Interviewer: The target is a DUF4258 domain-containing protein from Bdellovibrionales: MPIKKVTVIQDVITALEGGALIPSKHALLQMKERNIDLSDVEEAVYRAVREEQKDSLTEQGMDWKYAIRGMNDNGDKDLRLVVVYLDAPKMLLVTAIDKNK

The starting binder is a nanobody: EVQLVESGGGTVQPGGSLRLSCEVSGTDFDYVAAGWDRQAPGKQRELVATISAFGFKIYADSVKGRFAISRDKDKNTVYLEMNNLKPEDTAVYYCDVLRAPEEGLGLERSWGQGTQVTVSS

Here is the predicted structure of the unmutated complex.
């Protein structure tokens, strides 16, 4: 069982501000289908709290996928964002779901 | 099949200015990090500037305050405005993009062929 990171939200903010947070193809498709834009994601990150019960292992079981939950500025989208650590400081956004839909 | 086409290089006197352009195709430009690297003769390639998909701008210390990165999403183009150029800025400048792969977890980086910038009297 890989060790879970405990600084997830701060690490996501660091990746976001440092140009190292990249959406996966899967996350992009979800975002386009649900009208989630990059500003919604950014706003949600700054309001995020951990949703630890939604954490899961990658398919190979070598890494954790970390769930965070936050609303956009308008309050009309309540996003679940799922991230994976890559080579520091890079992170991949693998899921973006609007829980209000 | 990401293609990156740089332009705008040339020779300029110290203190001069140049604007580099890089047109990007073969990827969804709105969702990449795009930027510029450079390589001087006999030196390692180094990061110059990056603009993230979210719009955050990151600069190497050696160019901070003199260079400005921007992009035009409608033209799929990233720009580097270079002001107060110094002989130390002489290098081949490469456009680059960082993107997610078609499948799997990870990131892919692509570079252009480069454009020469020469700063000499």

Where do they meet?

Designer: Numbering sequentially along each chain, with no antibody scheme, the binder's CDR2 loop sets F54 against a hydrophobic patch of target L16, L21, L38 and V41, with binder F56 alongside. In CDR1, Y31 rests on target L28, K32 and L38, and D28 forms a salt bridge with that lysine. CDR3 reaches target I22, K25, L92 and their neighbours. These structures are computed, and every effect on binding is a judgement from a model's predictions rather than a measurement.

Interviewer: How does the first round go, with L107P in CDR3?

Designer: It is a predicted loss. Binder L107 lies against target I22, L86 and K90, whereas proline reaches only I22. The loop also seems to rearrange: binder P101 gains contact with target K25 and L92, but binder L105 leaves target T58 and L92. Proline's constrained backbone may be responsible.

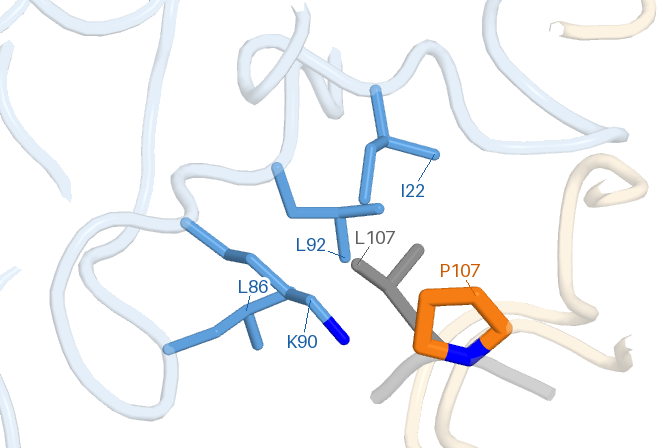
L107P beside target I22, L86, K90 and L92, with the old side chain gray, the new one orange and target residues blue. Each close-up shows one of several predicted models, with close polar atoms joined by dashes; some don't hold up in repeat predictions, and the text doesn't count them.

Interviewer: What about F54Y in CDR2?

Designer: The predicted loss is large. Phenylalanine fits against target L16, L21, L38 and V41, but with tyrosine the model cannot place the binder reliably. The added hydroxyl probably lacks room or a hydrogen-bonding partner among those nonpolar side chains.

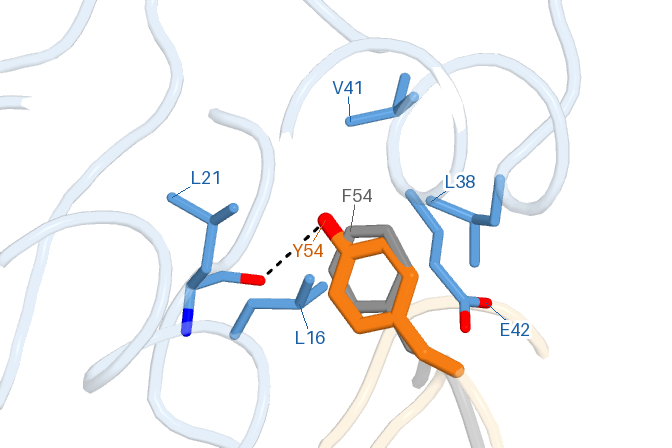
F54Y with target L16, L21, L38, V41 and E42.

Interviewer: And Y31R in CDR1?

Designer: That also brings a large predicted loss. Tyrosine covers target L28, K32 and L38, while the arginine variant has no dependable binding position. A flexible, positive side chain is plausibly a poor substitute for a ring beside leucines and a lysine.

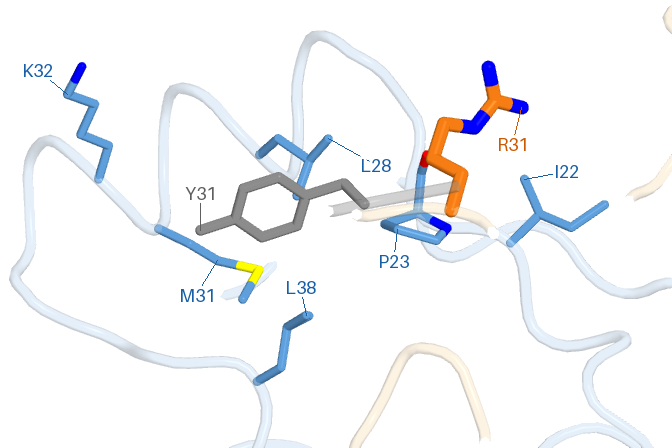
Y31R among target residues including L28, K32 and L38.

Interviewer: What does I58N do in CDR2?

Designer: It gives a predicted gain and enters the working design. Isoleucine simply leans on target G18, whereas asparagine hydrogen-bonds to the backbone of target E17. Accessible backbone offers polar partners, which likely suit an amide better than a hydrocarbon.

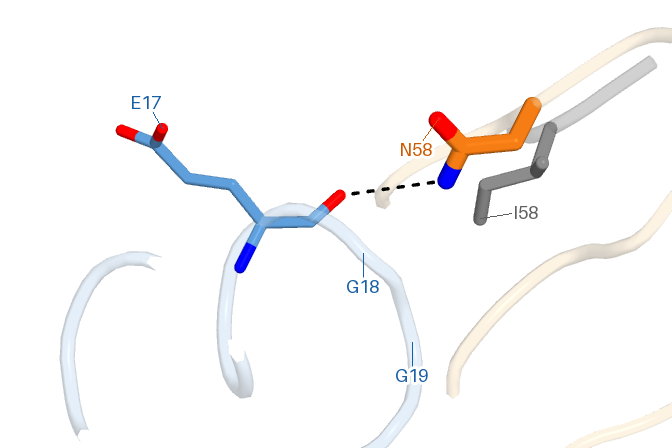
I58N beside target E17, G18 and G19.

Interviewer: How about A33S in CDR1?

Designer: Another predicted gain, so the working design becomes A33S/I58N. Alanine only grazes target G19 and I22. Serine stays small but adds a hydroxyl that hydrogen-bonds to the G19 backbone, apparently anchoring the same stretch of target that binder N58 holds.

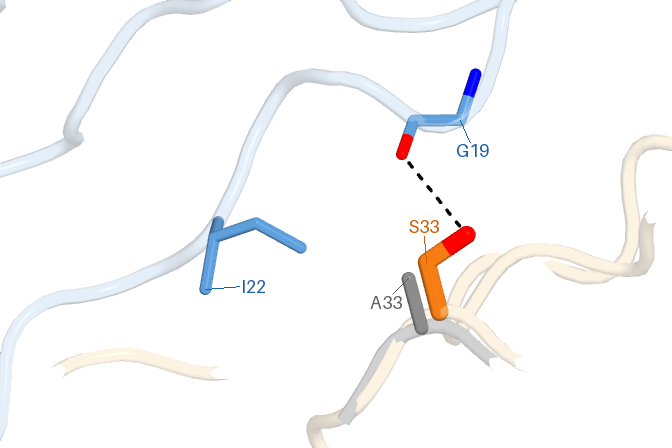
A33S beside target G19 and I22.

Interviewer: What happens with Y31F?

Designer: The model predicts a loss. The ring still meets target L28 and L38, but without the hydroxyl it no longer contacts target K32 in this structure. Together with the arginine result, this suggests the site prefers a ring with a polar tip.

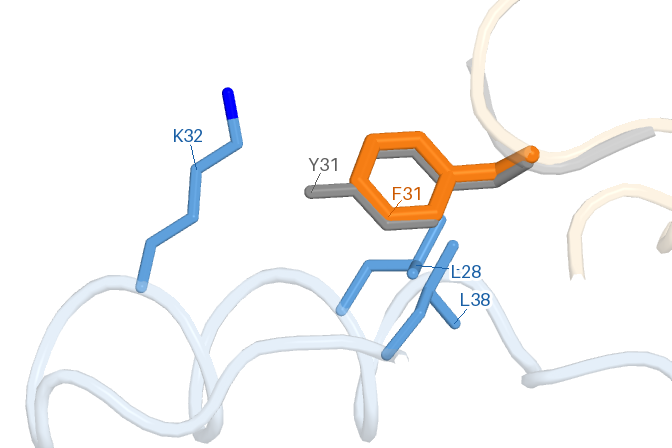
Y31F with target L28, K32 and L38.

Interviewer: And the swap L107S?

Designer: Predicted binding is essentially unchanged, and the working design keeps leucine. Serine trades packing against target I22, L86 and K90 for a hydrogen bond to K90. That exchange seems even, so the earlier proline may have suffered from its rigidity or from offering no such compensation.

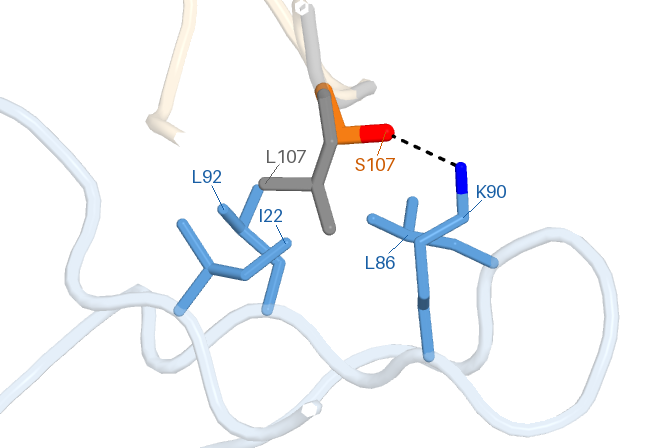
L107S with target I22, L86, K90 and L92.

Interviewer: What comes of E102Y in CDR3?

Designer: A predicted loss. In the working design, binder E102 forms a salt bridge with target K25, while tyrosine merely rests against that lysine. Either removing the negative charge or adding a bulky ring could account for the cost.

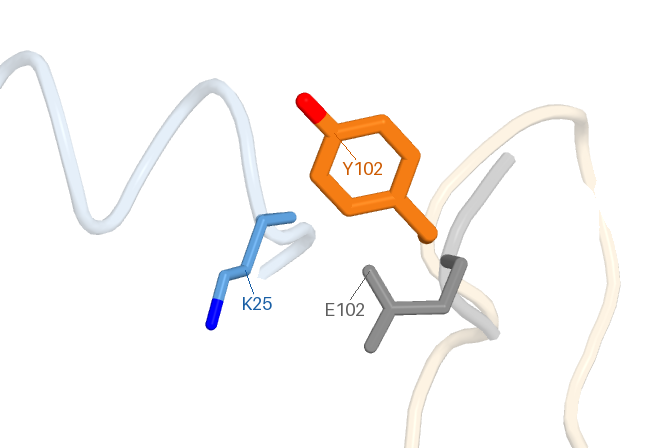
E102Y beside target K25.

Interviewer: How does F54L fare?

Designer: It produces a large predicted loss. Binder F54 now spans target L16, L21, L38, V41 and E42, and leucine retains only L38 and E42. Nearby, binder F56 loses a contact with target Y46. Being hydrophobic appears insufficient here without the ring's reach and shape.

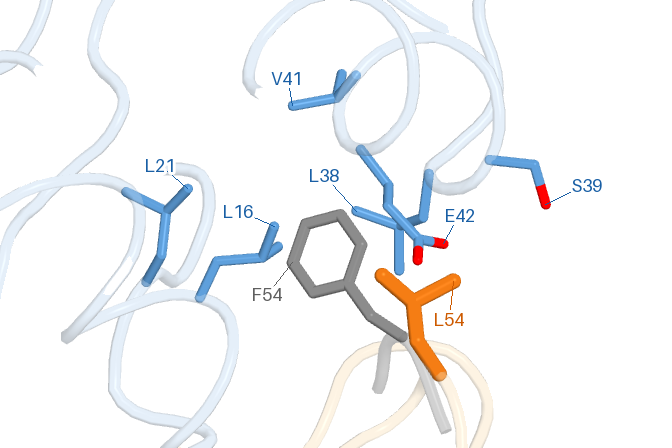
F54L with target L16, L21, L38, S39, V41 and E42.

Interviewer: What about L105A/R109L, both in CDR3?

Designer: Together they cause a large predicted loss. Alanine gives up the packing of binder L105 against target T58 and L92. Replacing binder R109 removes a positive charge near target K90, which might seem helpful, but the new leucine finds no lasting contact. The lost packing is a likely cause, though neither swap is tested alone.

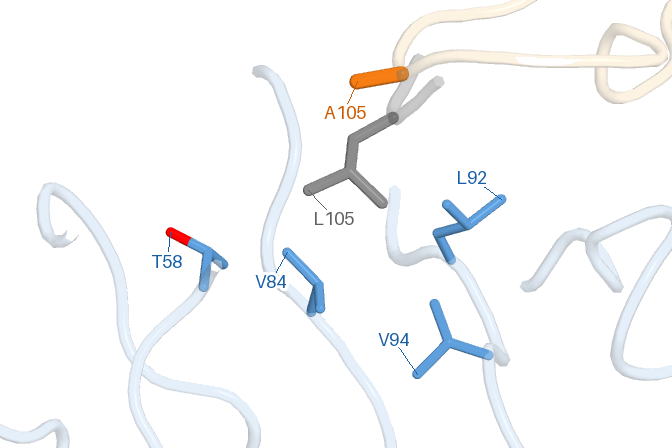
L105A with target T58, V84, L92 and V94.

Interviewer: And F56K in CDR2?

Designer: The prediction is a large loss. Phenylalanine lies across target L16, E17, E42 and Y46. Lysine keeps L16 and E17 and makes a salt bridge with E42, but lets go of Y46. Pairing charges apparently cannot repay the loss of a broad aromatic face.

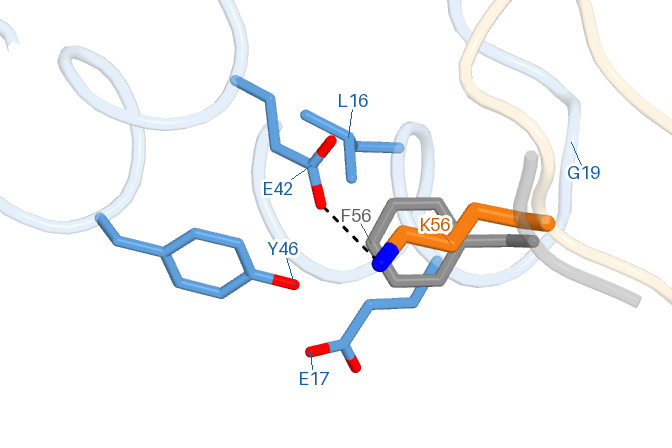
F56K with target L16, E17, G19, E42 and Y46.

Interviewer: What does the round with Y31F/G104A show?

Designer: A large predicted loss. This time phenylalanine keeps target L28, K32 and L38, so losing K32 is not a consistent effect of Y31F. In CDR3, binder G104 brushes target L92, while alanine has no stable contact. The contacts explain little here. The loop may need glycine's flexibility, but G104A is never tried alone.

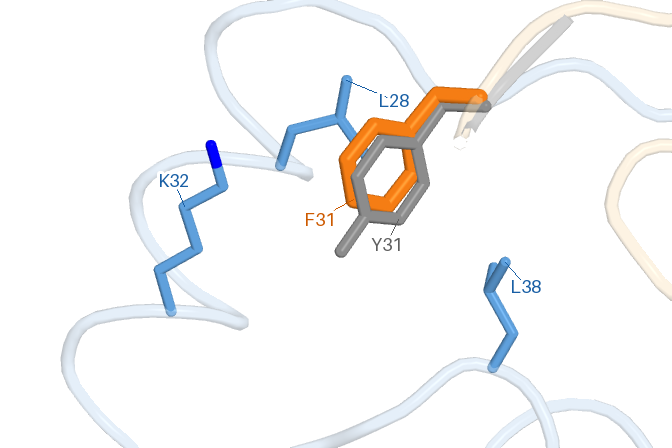
Y31F, from the paired swap, with target L28, K32 and L38.

Interviewer: How about N58S?

Designer: It comes out as a predicted loss. The hydrogen bond from binder N58 to the backbone of target E17 disappears, and serine makes no consistent contact in its place. Although polar, it is probably too short to bridge the gap.

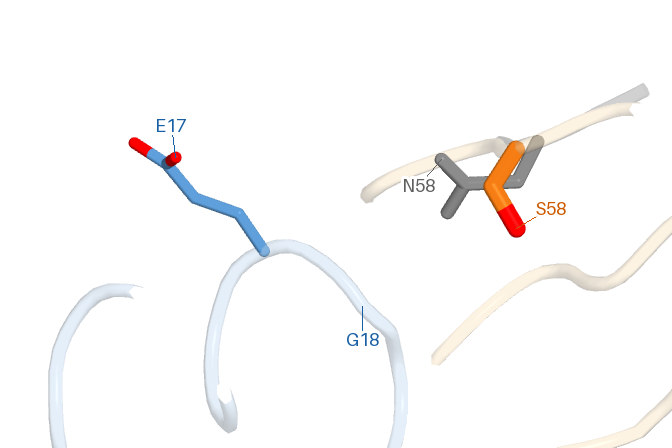
N58S beside target E17 and G18.

Interviewer: What about S52T/L98F, in CDR2 and CDR3?

Designer: That pair gives a large predicted loss. In the working design, binder S52 lightly touches target L16 and G19, and binder L98 skims target G19, I22 and K90. The variant cannot be placed with confidence. Both swaps add bulk near target G19, so crowding is possible, but their effects cannot be separated.

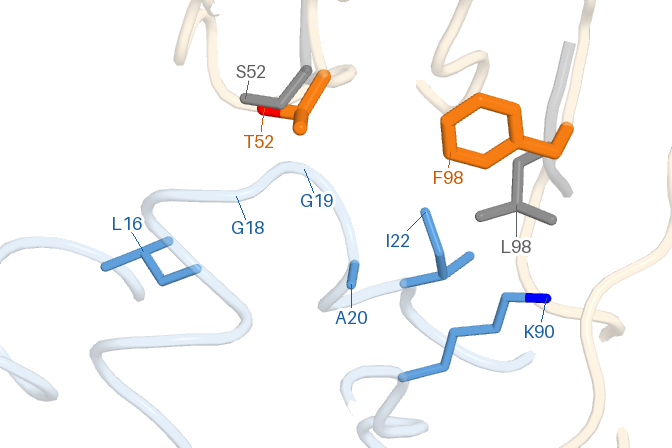
S52T/L98F laid onto the earlier design's pose, with target L16, G18, G19, A20, I22 and K90.

Interviewer: And N58H/L98W?

Designer: Again the predicted loss is large, and there is no trustworthy arrangement from which to read new contacts. Histidine may fail to reproduce asparagine's bond to target E17, or tryptophan may be too big for leucine's place beside target G19, I22 and K90. Both could contribute.

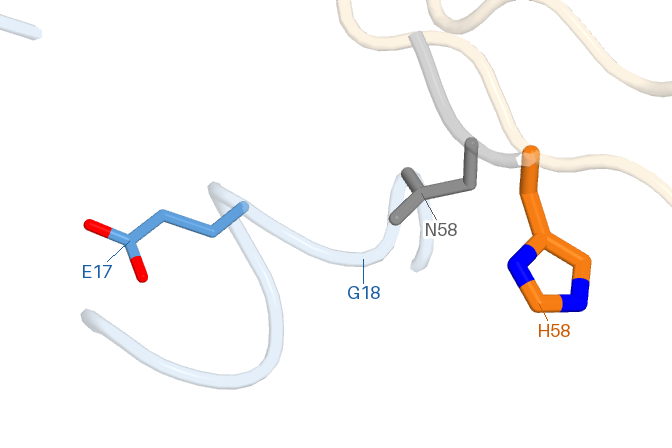
N58H beside target E17 and G18.

Interviewer: What does F56R do?

Designer: It leads to a large predicted loss. Arginine touches target E17, forms a salt bridge with E42 and hydrogen-bonds to Y46, but gives up the ring's packing on target L16. Binder S33 also loses its bond to target G19, and binder N58 switches from the backbone of target E17 to G18. As with lysine, new polar contacts seem a poor trade for the ring.

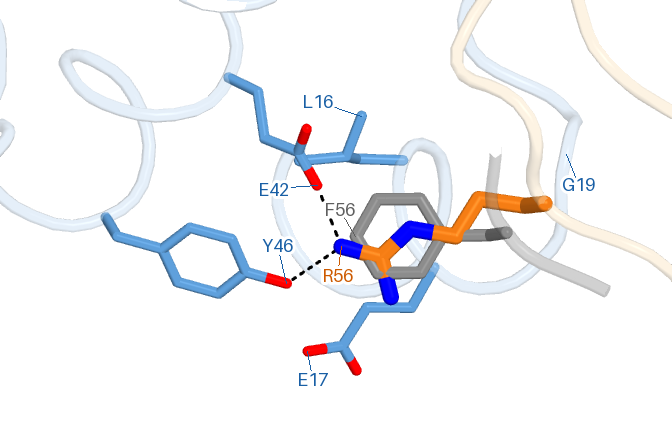
F56R with target L16, E17, G19, E42 and Y46.

Interviewer: How does A53L/E102D turn out?

Designer: It is a predicted gain, and both swaps join the working design. In CDR2, alanine hardly reaches target L38, while leucine settles against both P23 and L38. Binder S33 also gains packing on target G19. The shorter aspartate keeps the negative charge but loses the salt bridge to target K25. Leucine's added packing is a plausible explanation, though this round cannot assign credit to either swap.

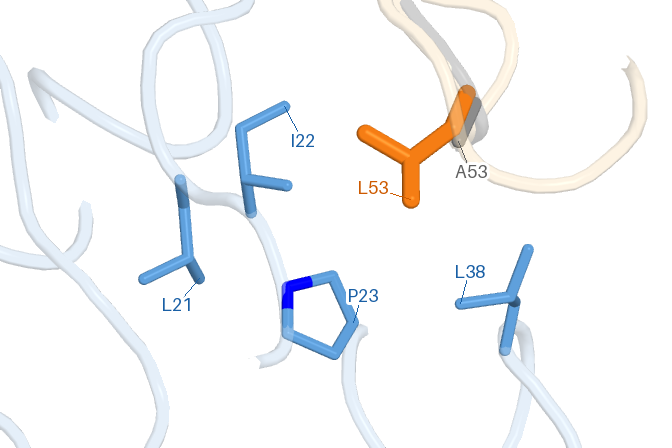
A53L with target L21, I22, P23 and L38.

Interviewer: And F56L?

Designer: The result is a predicted loss, so phenylalanine stays. Leucine holds on to target L16 and E17 but misses E42 and Y46. It seems to supply suitable nonpolar contact over too little of the surface.

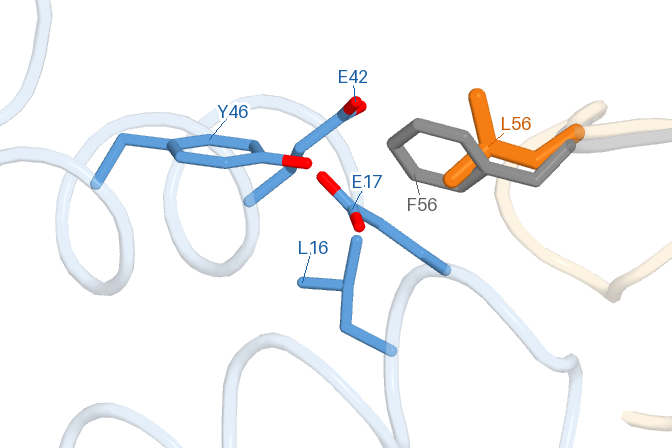
F56L with target L16, E17, E42 and Y46.

Interviewer: Which design is best overall?

Designer: The one carrying A33S/A53L/I58N/E102D, a large predicted gain over the start, with a confidently modelled interface: EVQLVESGGGTVQPGGSLRLSCEVSGTDFDYVSAGWDRQAPGKQRELVATISLFGFKNYADSVKGRFAISRDKDKNTVYLEMNNLKPEDTAVYYCDVLRAPDEGLGLERSWGQGTQVTVSS

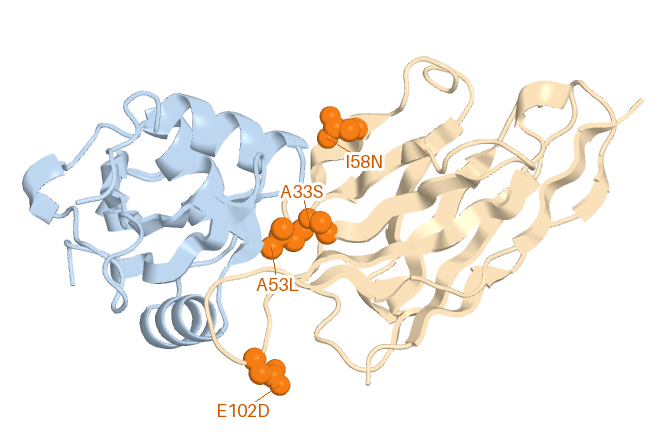
The whole final complex, with the target pale blue, the binder pale orange and side chains that differ from the start as orange spheres.

Interviewer: What does this target want from a binder?

Designer: The predictions favor an aromatic core, with binder F54 on the hydrophobic patch around target L21 and V41, and binder F56 stretching from target L16 to Y46. Beside it they favor tyrosine at binder position 31, against target L28 and L38. They also favor polar side chains of suitable length to reach the target's backbone: binder S33 for target G19, and binder N58 for target E17.

Binder L53, against target P23 and L38, is favored together with D102. In CDR3, the best design keeps L105 on target T58 and L92, although the evidence for it comes from a paired swap, and binder position 107 accepts either leucine or serine.

On the binder, the predictions argue against tyrosine or leucine at 54, positive charge or leucine at 56, arginine or phenylalanine at 31, serine at 58, tyrosine at 102 and proline at 107. Less certainly, because those swaps come in pairs, they discourage extra bulk at 52, 98 and 104. Above all, they favor keeping the aromatic packing intact, even where a new salt bridge is on offer.